Target, a BON domain-containing protein from a Caldilineaceae bacterium: MRWFGTNYADERLVIEAESALAEDVVLNDIGGLGVTSNKGIVSLIGTVNSERERNHAEDAVRNALQRASLKHEQIVNNLAIR
Starting binder, an antibody Fv with a heavy and a light variable domain: VH: EVQLQQSGPELVQPGASVKISCKTSGYNFNSFAAHWVKQSHGKSLEWIGGIFSGFDSTSYKQSFKDKATLTVDKSSSTAYMELNSLTSEDSAVYYCATYKFEYWGQGTLVTVSA VL: DILLTQSPAILSVSPGERVSFSCRASQSSKHLFHWFQQRINGSPRLLIEYASFLASGIPSRFSGSGSGTDFTLTINSVESEDIADYYCQQLYNGQYTFGSGTKLEIK

Predicted structure:
């Protein structure tokens, strides 16, 4: 019975992750980065300039969710490199 | 539990520099920002800037860009702020804070003598 | 640059009254607003994150609301320990700004 203990606060997950991206000076300068979340699957979307920036964005989001003790299923990094 | 302990009060001459420390315990500097905030007597809070220790990336309010320098010593879990070319306008209490300002230091009073 | 205007500068109320603090931003950042309390001789304390989420350990008599550029902090029944200065804060374009502050006094 998965409905017990699999409820995710998708709205809060998006807010927390968006805030982490907005605070980061490197990621904020890039612009156009977005977050969606569905059933705890947190997806990063947009375009960055390097693999380092792509990984940095994922780390920033992961750390923010851990600070907030927010339950999530996974982070899916769909950021493209231009 | 996260705790932030700031260095003690400073009485300094105009034109000098001061370096304030903020030692943390229970906080993962590798993954998070440290922020600095100024509060002049009887006035509001003013964000100075923040530093991500993992990447040494800094962000400053424009008015503090030439005034403050933020650094971190990861081995001692200590954040630093250096203020240069001090004037009486720099006299204030300075706070350090963690990511999202969830935890704050006790404040460091800096007094620049006339 | 971002300006956060808090009004009024001073609120004077009796114990048990409901009080609301107003914060208006010059730029919208949706829900990237926070509220802080600072008691005399104390460090600021986080009350509300993202406009409406209570921070850990904050009593339920505190609540936040608003979006866009207009935000409200409410204490539904003021207690003597609530005597403090209250500040809003916005994250916009990688920069944090604090409001001018509202002092709460208890009659």
């Amino acid at each position: 019975m998965r409905w017990f203990g699999t409820n995710y606060a998708d709205e809060r997950l998006v807010i927390e992750a968006e805030s982490a991206l907005a605070e980061d000076v490197v990621l904020n300068d890039i612009g156009g980065l977005g977050v969606t979340s569905n059933k705890g699957i947190v997806s990063l979307i947009g375009t960055v300039n390097s693999e380092r920036e792509r990984n940095h964005a994922e780390d920033a989001v992961r750390n923010a969710l851990q600070r907030a003790s927010l339950k999530h299923e996974q982070i899916v990094n769909n950021l493209a490199i231009r | 539990e996260v705790q932030l302990q700031q260095s003690g009060p400073e009485l300094v001459q105009p034109g000098a520099s001061v370096k304030i420390s903020c030692k943390t315990s229970g906080y993962n500097f590798n993954s998070f920002a440290a922020h600095w905030v100024k509060q002049s007597h009887g006035k509001s809070l003013e964000w100075i800037g923040g530093i991500f220790s993992g990447f040494d990336s800094t962000s400053y309010k424009q008015s503090f860009k030439d005034k403050a320098t933020l650094t971190v010593d990861k081995s001692s879990s200590t954040a630093y702020m250096e203020l240069n070319s001090l004037t009486s306008e720099d006299s204030a209490v300075y706070y350090c804070a963690t990511y999202k300002f969830e935890y704050w230091g006790q404040g460091t009073l800096v007094t620049v003598s006339a | 640059d971002i300006l956060l205007t808090q009004s009024p500068a001073i609120l004077s109320v009796s114990p048990g009254e409901r009080v609301s603090f107003s914060c208006r931003a010059s730029q919208s950042s949706k829900h990237l607003f926070h509220w802080f309390q600072q008691r005399i001789n104390g460090s600021p304390r986080l009350l509300i994150e993202y406009a409406s989420f209570l921070a850990s350990g904050i009593p339920s008599r505190f609540s936040g609301s608003g979006s866009g550029t207009d935000f409200t902090l409410t204490i539904n029944s003021v207690e003597s320990e609530d005597i403090a200065d209250y500040y809003c804060q916005q994250l916009y374009n990688g920069q944090y700004t604090f409001g001018s502050g509202t002092k709460l006094e208890i009659k």

Residues were numbered sequentially along each chain. Both the complexes and the verdicts on binding below came from a structure prediction model; no assay was run, so whether any of these designs truly binds is unknown.

The site on the target was a mostly helical surface with a loop at its edge. R12, I15, E16, S19, A22 and E23 lay on helix, as did R52, H56, N63 and R67, while D24, V25, V26 and N28 formed the loop. It was therefore a mixed surface: charges of both signs around small greasy patches. In the starting model, heavy F32 lay against target N63 and R67, heavy K100 paired with target E23, and heavy E102 with target R67. On the light chain, Y50 and F53 covered target R12 and I15, and E49 paired with target R12 and R67.

Each candidate was built on the best design so far, and its mutations were carried forward only if it was predicted to bind better.

### Heavy S31D

This candidate changed S to D at heavy position 31, in CDR-H1. Its binding to the target was predicted to be far weaker than that of the best design so far. S31 had hydrogen-bonded to target N63. With D31 the model settled on no reliable placement, so no new contacts can be read. The added negative charge may have been unwelcome here.

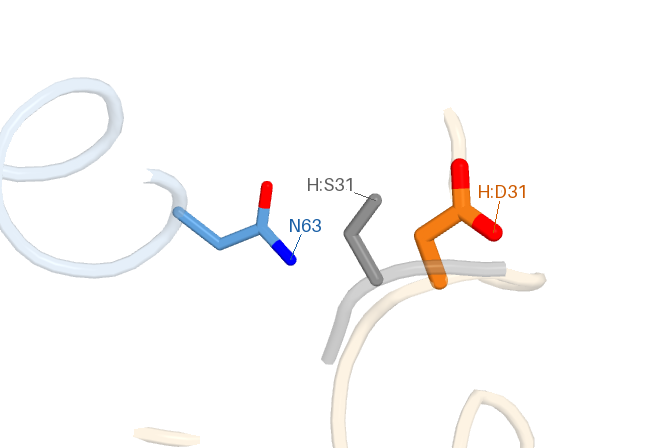
Heavy S31D beside target N63, with the old side chain in gray, the new one in orange and the target in blue. Throughout, dashed lines are the polar contacts of just the one model drawn; the text goes by what most predictions agree on, which may be fewer bonds.

### Heavy F32M with light L32F

Two mutations came together: F to M at heavy position 32 and L to F at light position 32. The double variant was predicted to engage the target far less strongly than the best design so far did. Heavy F32 had covered target N63 and R67, and light L32 had touched target S19. The model again gave no trustworthy pose, and neither mutation can be blamed separately.

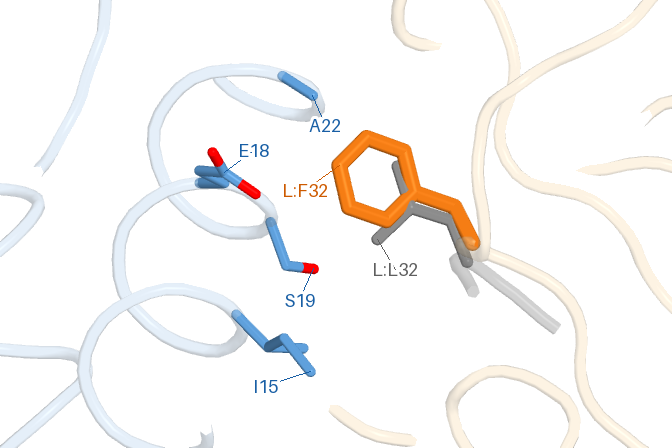
Light L32F near target I15, E18, S19 and A22.

### Light G94S

Here G became S at light position 94, in CDR-L3. The variant's predicted affinity for the target was much lower than that of the best design so far. G94 had only grazed target A22 and N28, and the S94 complex could not be placed with confidence. Glycine has no side chain, so even a small one may have crowded this spot.

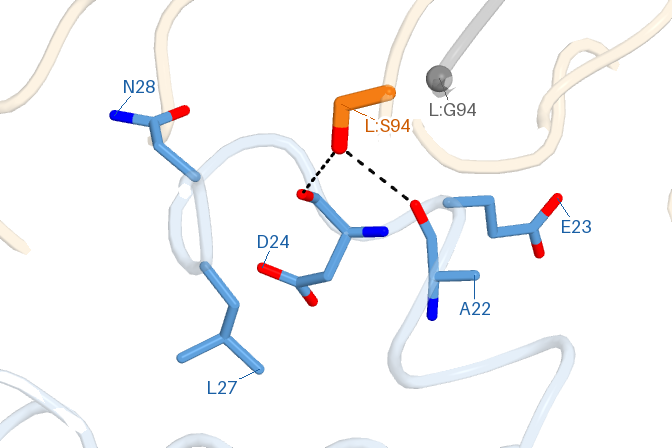
Light G94S near target A22, E23, D24, L27 and N28.

### Heavy A33H

This candidate changed A to H at heavy position 33, in CDR-H1. The binder bearing it was predicted to stick to the target better than the best design so far, and it became the new best. A33 had hardly met target E23. The H33 side chain lay against target V25 and hydrogen-bonded to that residue's backbone, while heavy F52 now reached target V26. In exchange, heavy F32 lost its contacts with N63 and R67. A larger, polar ring probably filled space that alanine left empty.

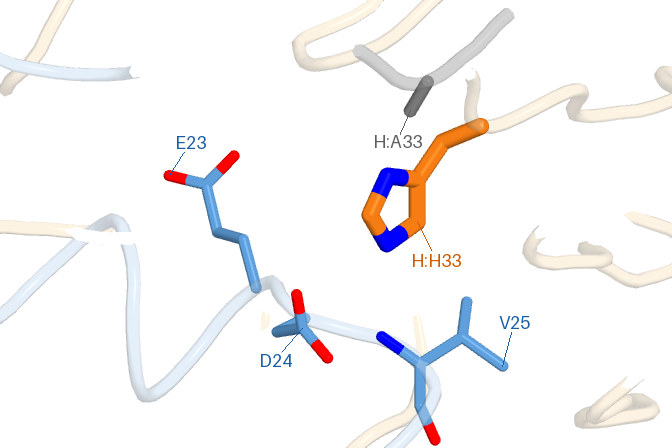
Heavy A33H near target E23, D24 and V25.

### Heavy F55Y

F became Y at heavy position 55, in CDR-H2. This variant's binding was predicted to be weaker than that of the best design so far. Both side chains lay against the same target residues, V26, R52 and H56, so the contacts do not explain the loss. The added hydroxyl, the only chemical difference, may have been poorly accommodated.

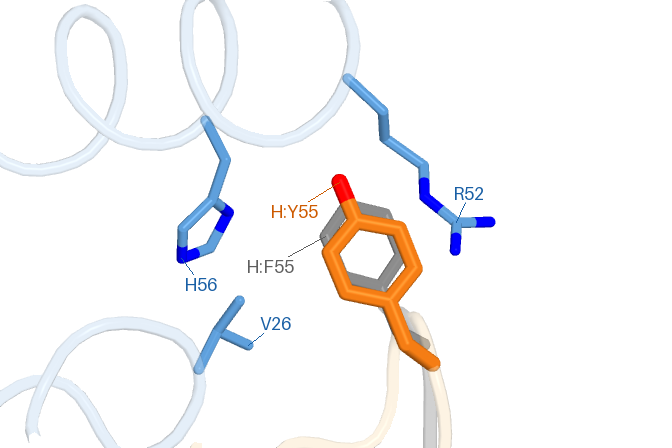
Heavy F55Y near target V26, R52 and H56.

### Light N93K

N became K at light position 93, in CDR-L3. The variant was predicted to engage the target about as strongly as the best design so far did, so the mutation was not kept. Neither N93 nor K93 held a steady contact with the target, which fits the lack of effect.

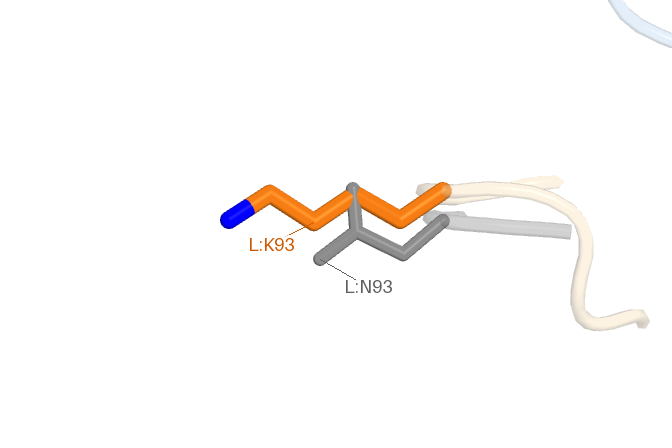
Light N93K, with no target residue close enough to be drawn.

### Heavy F52L

F became L at heavy position 52, in CDR-H2. Its predicted affinity was about the same as that of the best design so far, and F52 stayed. Both side chains covered target V26 and H56. Around them, the backbone of heavy G54 gained a hydrogen bond to target R52, and light Y50 switched its hydrogen bond from target E16 to E23. Leucine was seemingly greasy and large enough to stand in for the ring.

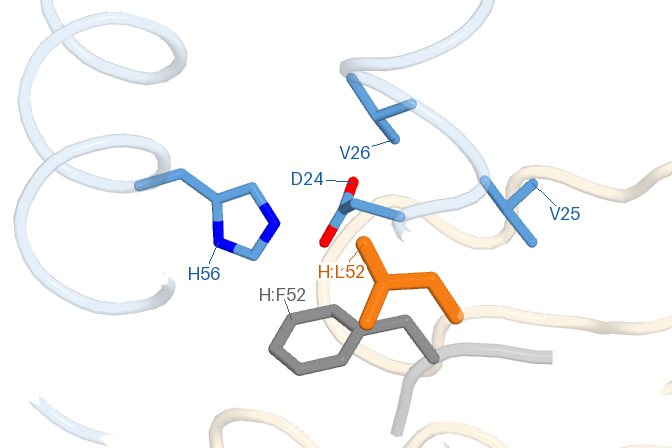
Heavy F52L near target D24, V25, V26 and H56.

### Light F53Y

F became Y at light position 53, in CDR-L2. The binder bearing it was predicted to stick to the target about as well as the best design so far, and the mutation was dropped. F53 had lain against target R12; Y53 did so too and also met I15, while light E49 lost its salt bridge with target R67. The aromatic ring common to both probably matters more than the hydroxyl.

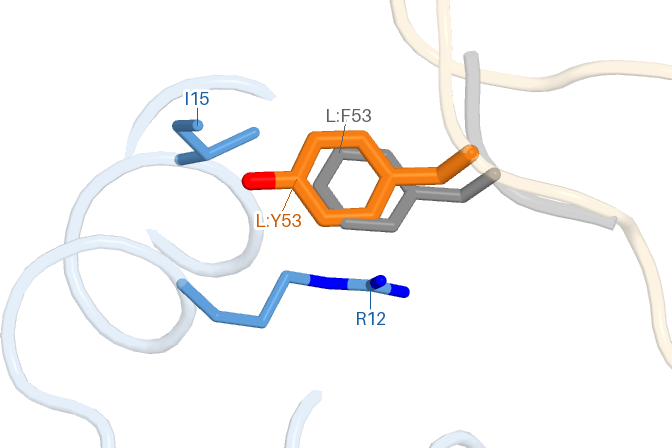
Light F53Y near target R12 and I15.

### Heavy Y99S

Y became S at heavy position 99, in CDR-H3. Binding was predicted to be weaker than for the best design so far. Y99 had lain against target E23, whereas S99 kept no steady contact. Heavy K100 gained a salt bridge with target E16, but H33 lost its hydrogen bond to the V25 backbone. Serine was probably too small to fill tyrosine's place.

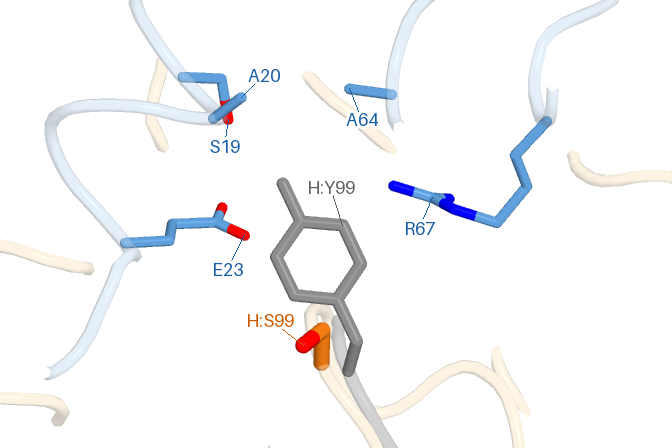
Heavy Y99S near target S19, A20, E23, A64 and R67.

### Heavy S31N

S became N at heavy position 31. This variant was predicted to engage the target about as strongly as the best design so far did, and S31 remained. N31 kept the hydrogen bond to target N63. Both residues are uncharged and polar, which likely made the swap easy.

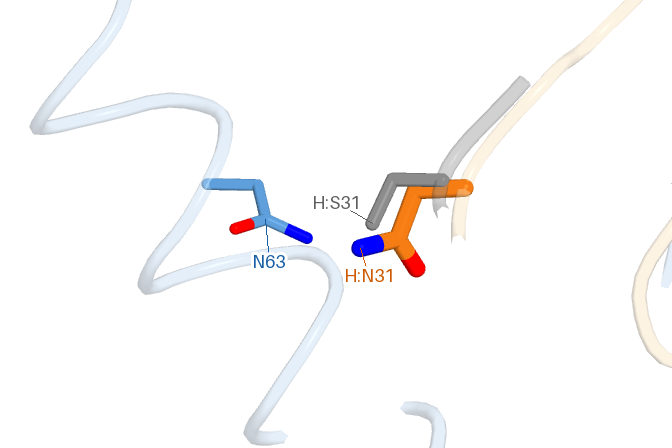
Heavy S31N beside target N63.

### Heavy I51E with light L32D

I became E at heavy position 51, in CDR-H2, and L became D at light position 32, in CDR-L1. The pair's predicted affinity was lower than that of the best design so far. I51 had only brushed target V25, and E51 lost even that. D32 stayed against target S19 and gained a hydrogen bond to it. Yet the whole pose shifted, and heavy H33 lost its contacts with V25. Two new negative charges near an acidic part of the target may have been unfavorable, but their effects cannot be separated.

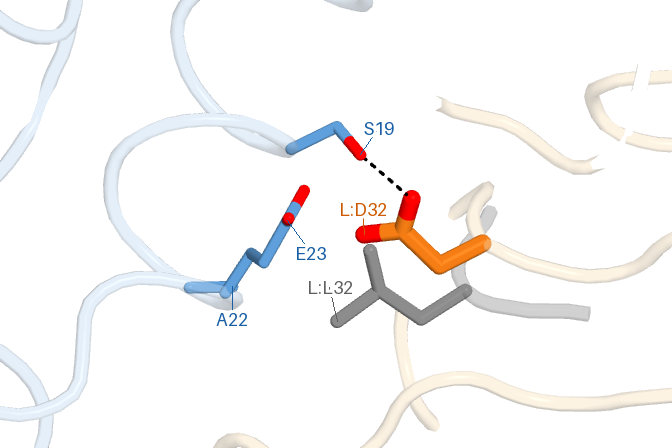
Light L32D near target S19, A22 and E23.

### Light Y96K

Y became K at light position 96, in CDR-L3. The binder bearing it was predicted to stick to the target far worse than the best design so far. Y96 had only brushed target E23, and K96 left the model without a dependable pose. A positive charge might have been expected to suit E23, so the contacts do not explain the drop.

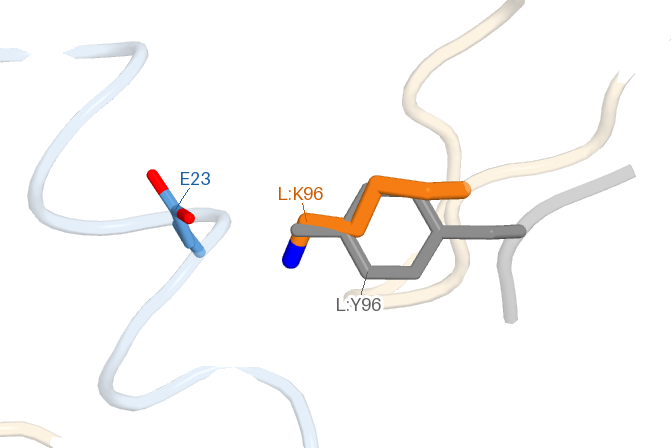
Light Y96K near target E23.

### Light H31N

H became N at light position 31, in CDR-L1. Binding was predicted to be weaker than for the best design so far. H31 had covered target I15, which N31 scarcely reached. The pose shifted, and heavy H33 lost its hold on V25. Asparagine, smaller and without a ring, probably covered the greasy I15 less well.

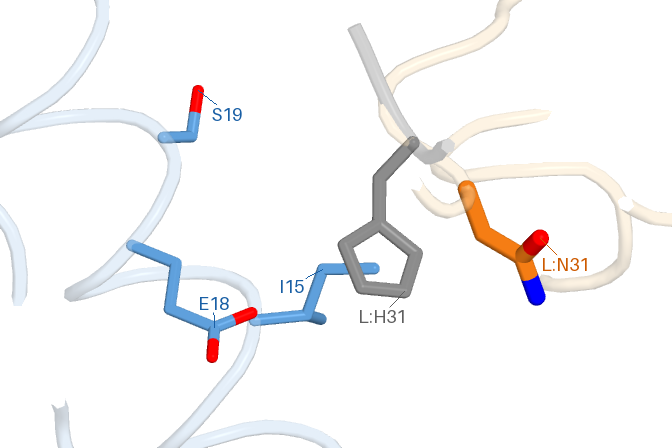
Light H31N near target I15, E18 and S19.

### Light H31I

H became I at the same light position, 31. The variant was predicted to engage the target far less strongly than the best design so far did. I31 made no steady contact, even though target I15 is greasy too, and heavy H33 again let go of V25. Greasiness alone evidently did not replace histidine's ring in the model.

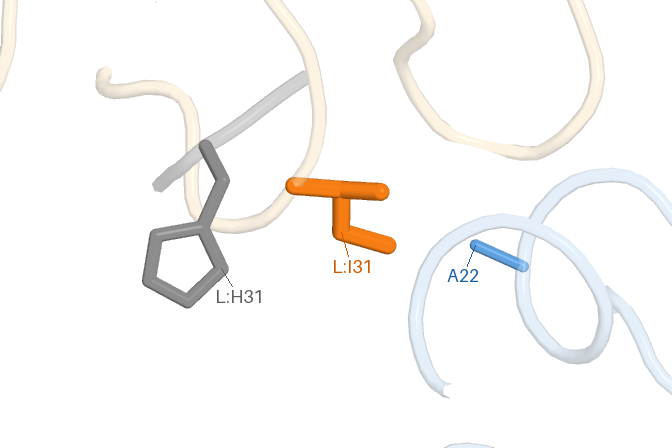
Light H31I near target A22, with the old binder laid onto the new pose.

### Heavy S31R

S became R at heavy position 31. Its predicted affinity was about the same as that of the best design so far, so S31 stayed. R31 hardly met target N63 and lost the hydrogen bond, as did H33 to the V25 backbone, while heavy S59 gained one to target N28. That gain may have offset the losses.

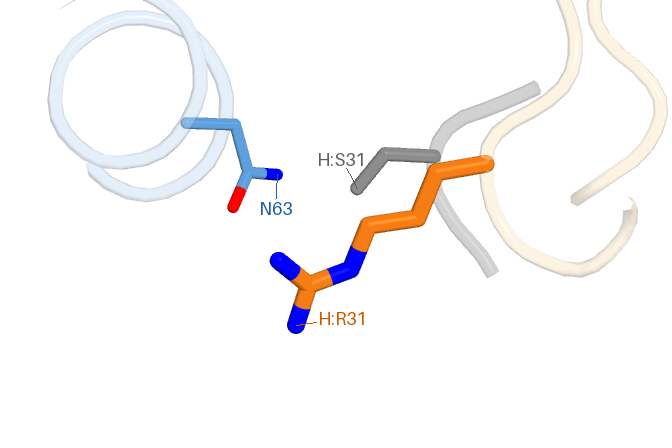
Heavy S31R beside target N63.

### Heavy F52I

F became I at heavy position 52. The binder bearing it was predicted to stick to the target far worse than the best design so far. I52 left target V26 and H56 and only grazed E23, while heavy E102 and light E49 both lost their salt bridges with target R67. Isoleucine is as greasy as the tolerated leucine, so side-chain shape may be what counted.

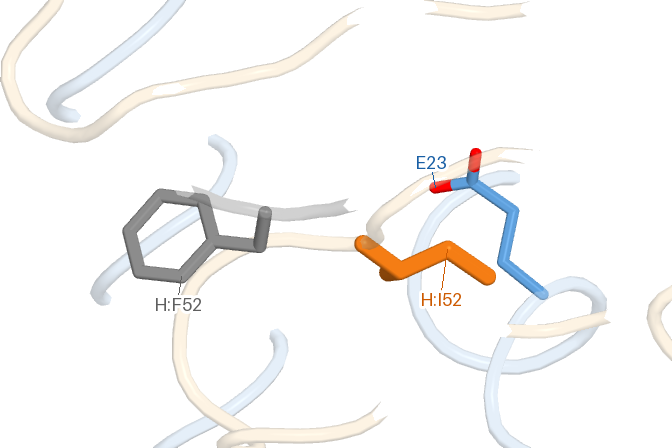
Heavy F52I near target E23, with the old binder laid onto the new pose.

### Heavy S57A with heavy Y99L

S became A at heavy position 57, in CDR-H2, and Y became L at heavy position 99. The pair's binding was predicted to be stronger than that of the best design so far, and both mutations were carried forward. A57 still lay against target V26 and L99 against E23. Light Y50 moved its hydrogen bond from target E16 to E23. Both changes removed a hydroxyl, which may have suited these spots, but the credit cannot be divided.

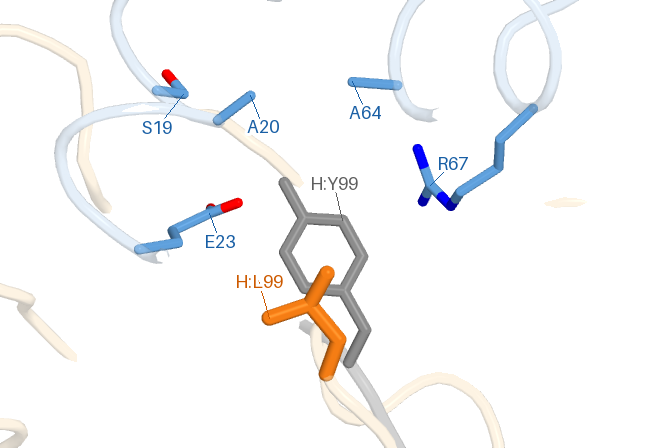
Heavy Y99L near target S19, A20, E23, A64 and R67.

### Heavy K100G

K became G at heavy position 100, in CDR-H3. The variant was predicted to engage the target more strongly than the best design so far did, and it replaced it. K100 had paired with target E23 but also sat close to R67, which carries the same positive charge. G100 made no steady contact, yet heavy F32 regained N63 and R67. Relief from that repulsion may have outweighed the lost salt bridge.

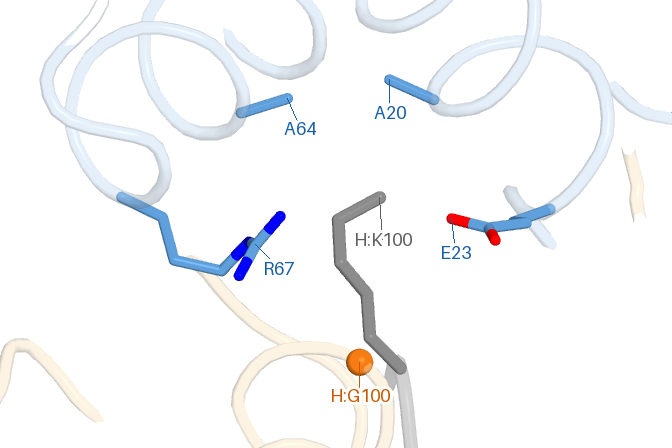
Heavy K100G near target A20, E23, A64 and R67.

### The final design

The best design overall carried heavy A33H, S57A, Y99L and K100G, and was predicted to bind far more strongly than the starting binder: VH: EVQLQQSGPELVQPGASVKISCKTSGYNFNSFHAHWVKQSHGKSLEWIGGIFSGFDATSYKQSFKDKATLTVDKSSSTAYMELNSLTSEDSAVYYCATLGFEYWGQGTLVTVSA VL: DILLTQSPAILSVSPGERVSFSCRASQSSKHLFHWFQQRINGSPRLLIEYASFLASGIPSRFSGSGSGTDFTLTINSVESEDIADYYCQQLYNGQYTFGSGTKLEIK

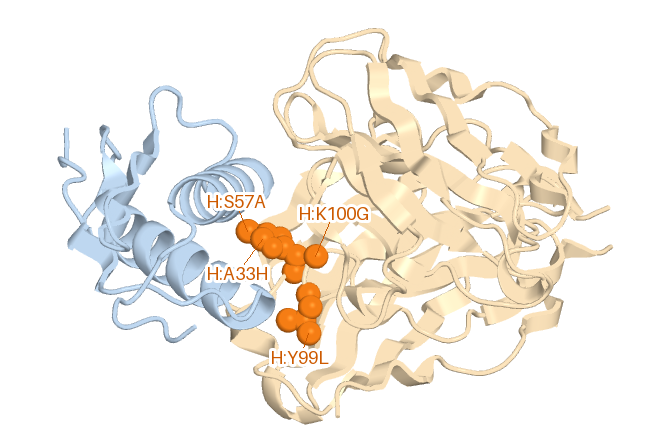
The whole final complex, with the target in pale blue, the binder in pale orange and the changed side chains as orange spheres.

### What this target wants from a binder

The predictions favor a heavy chain that grips the target's loop and the helical surface around H56 and R67. Position 33 favors histidine, which can reach V25. Position 52 wants a large greasy side chain, phenylalanine or leucine but not isoleucine, and position 55 prefers phenylalanine to tyrosine. At position 99 serine was too little; leucine did well, though only alongside S57A. Position 100 is better without lysine near R67, while E102 supplies a fitting opposite charge. Position 31 accepts serine, asparagine or arginine, but not aspartate.

On the light chain, the predictions favor histidine at position 31, over I15, and an aromatic ring at position 53. E49 pairs with R12 and R67. Glycine at 94 and tyrosine at 96 are best left alone, and position 93 tolerates change. Leucine at 32 is the safer choice, though its replacements were tried only alongside other mutations.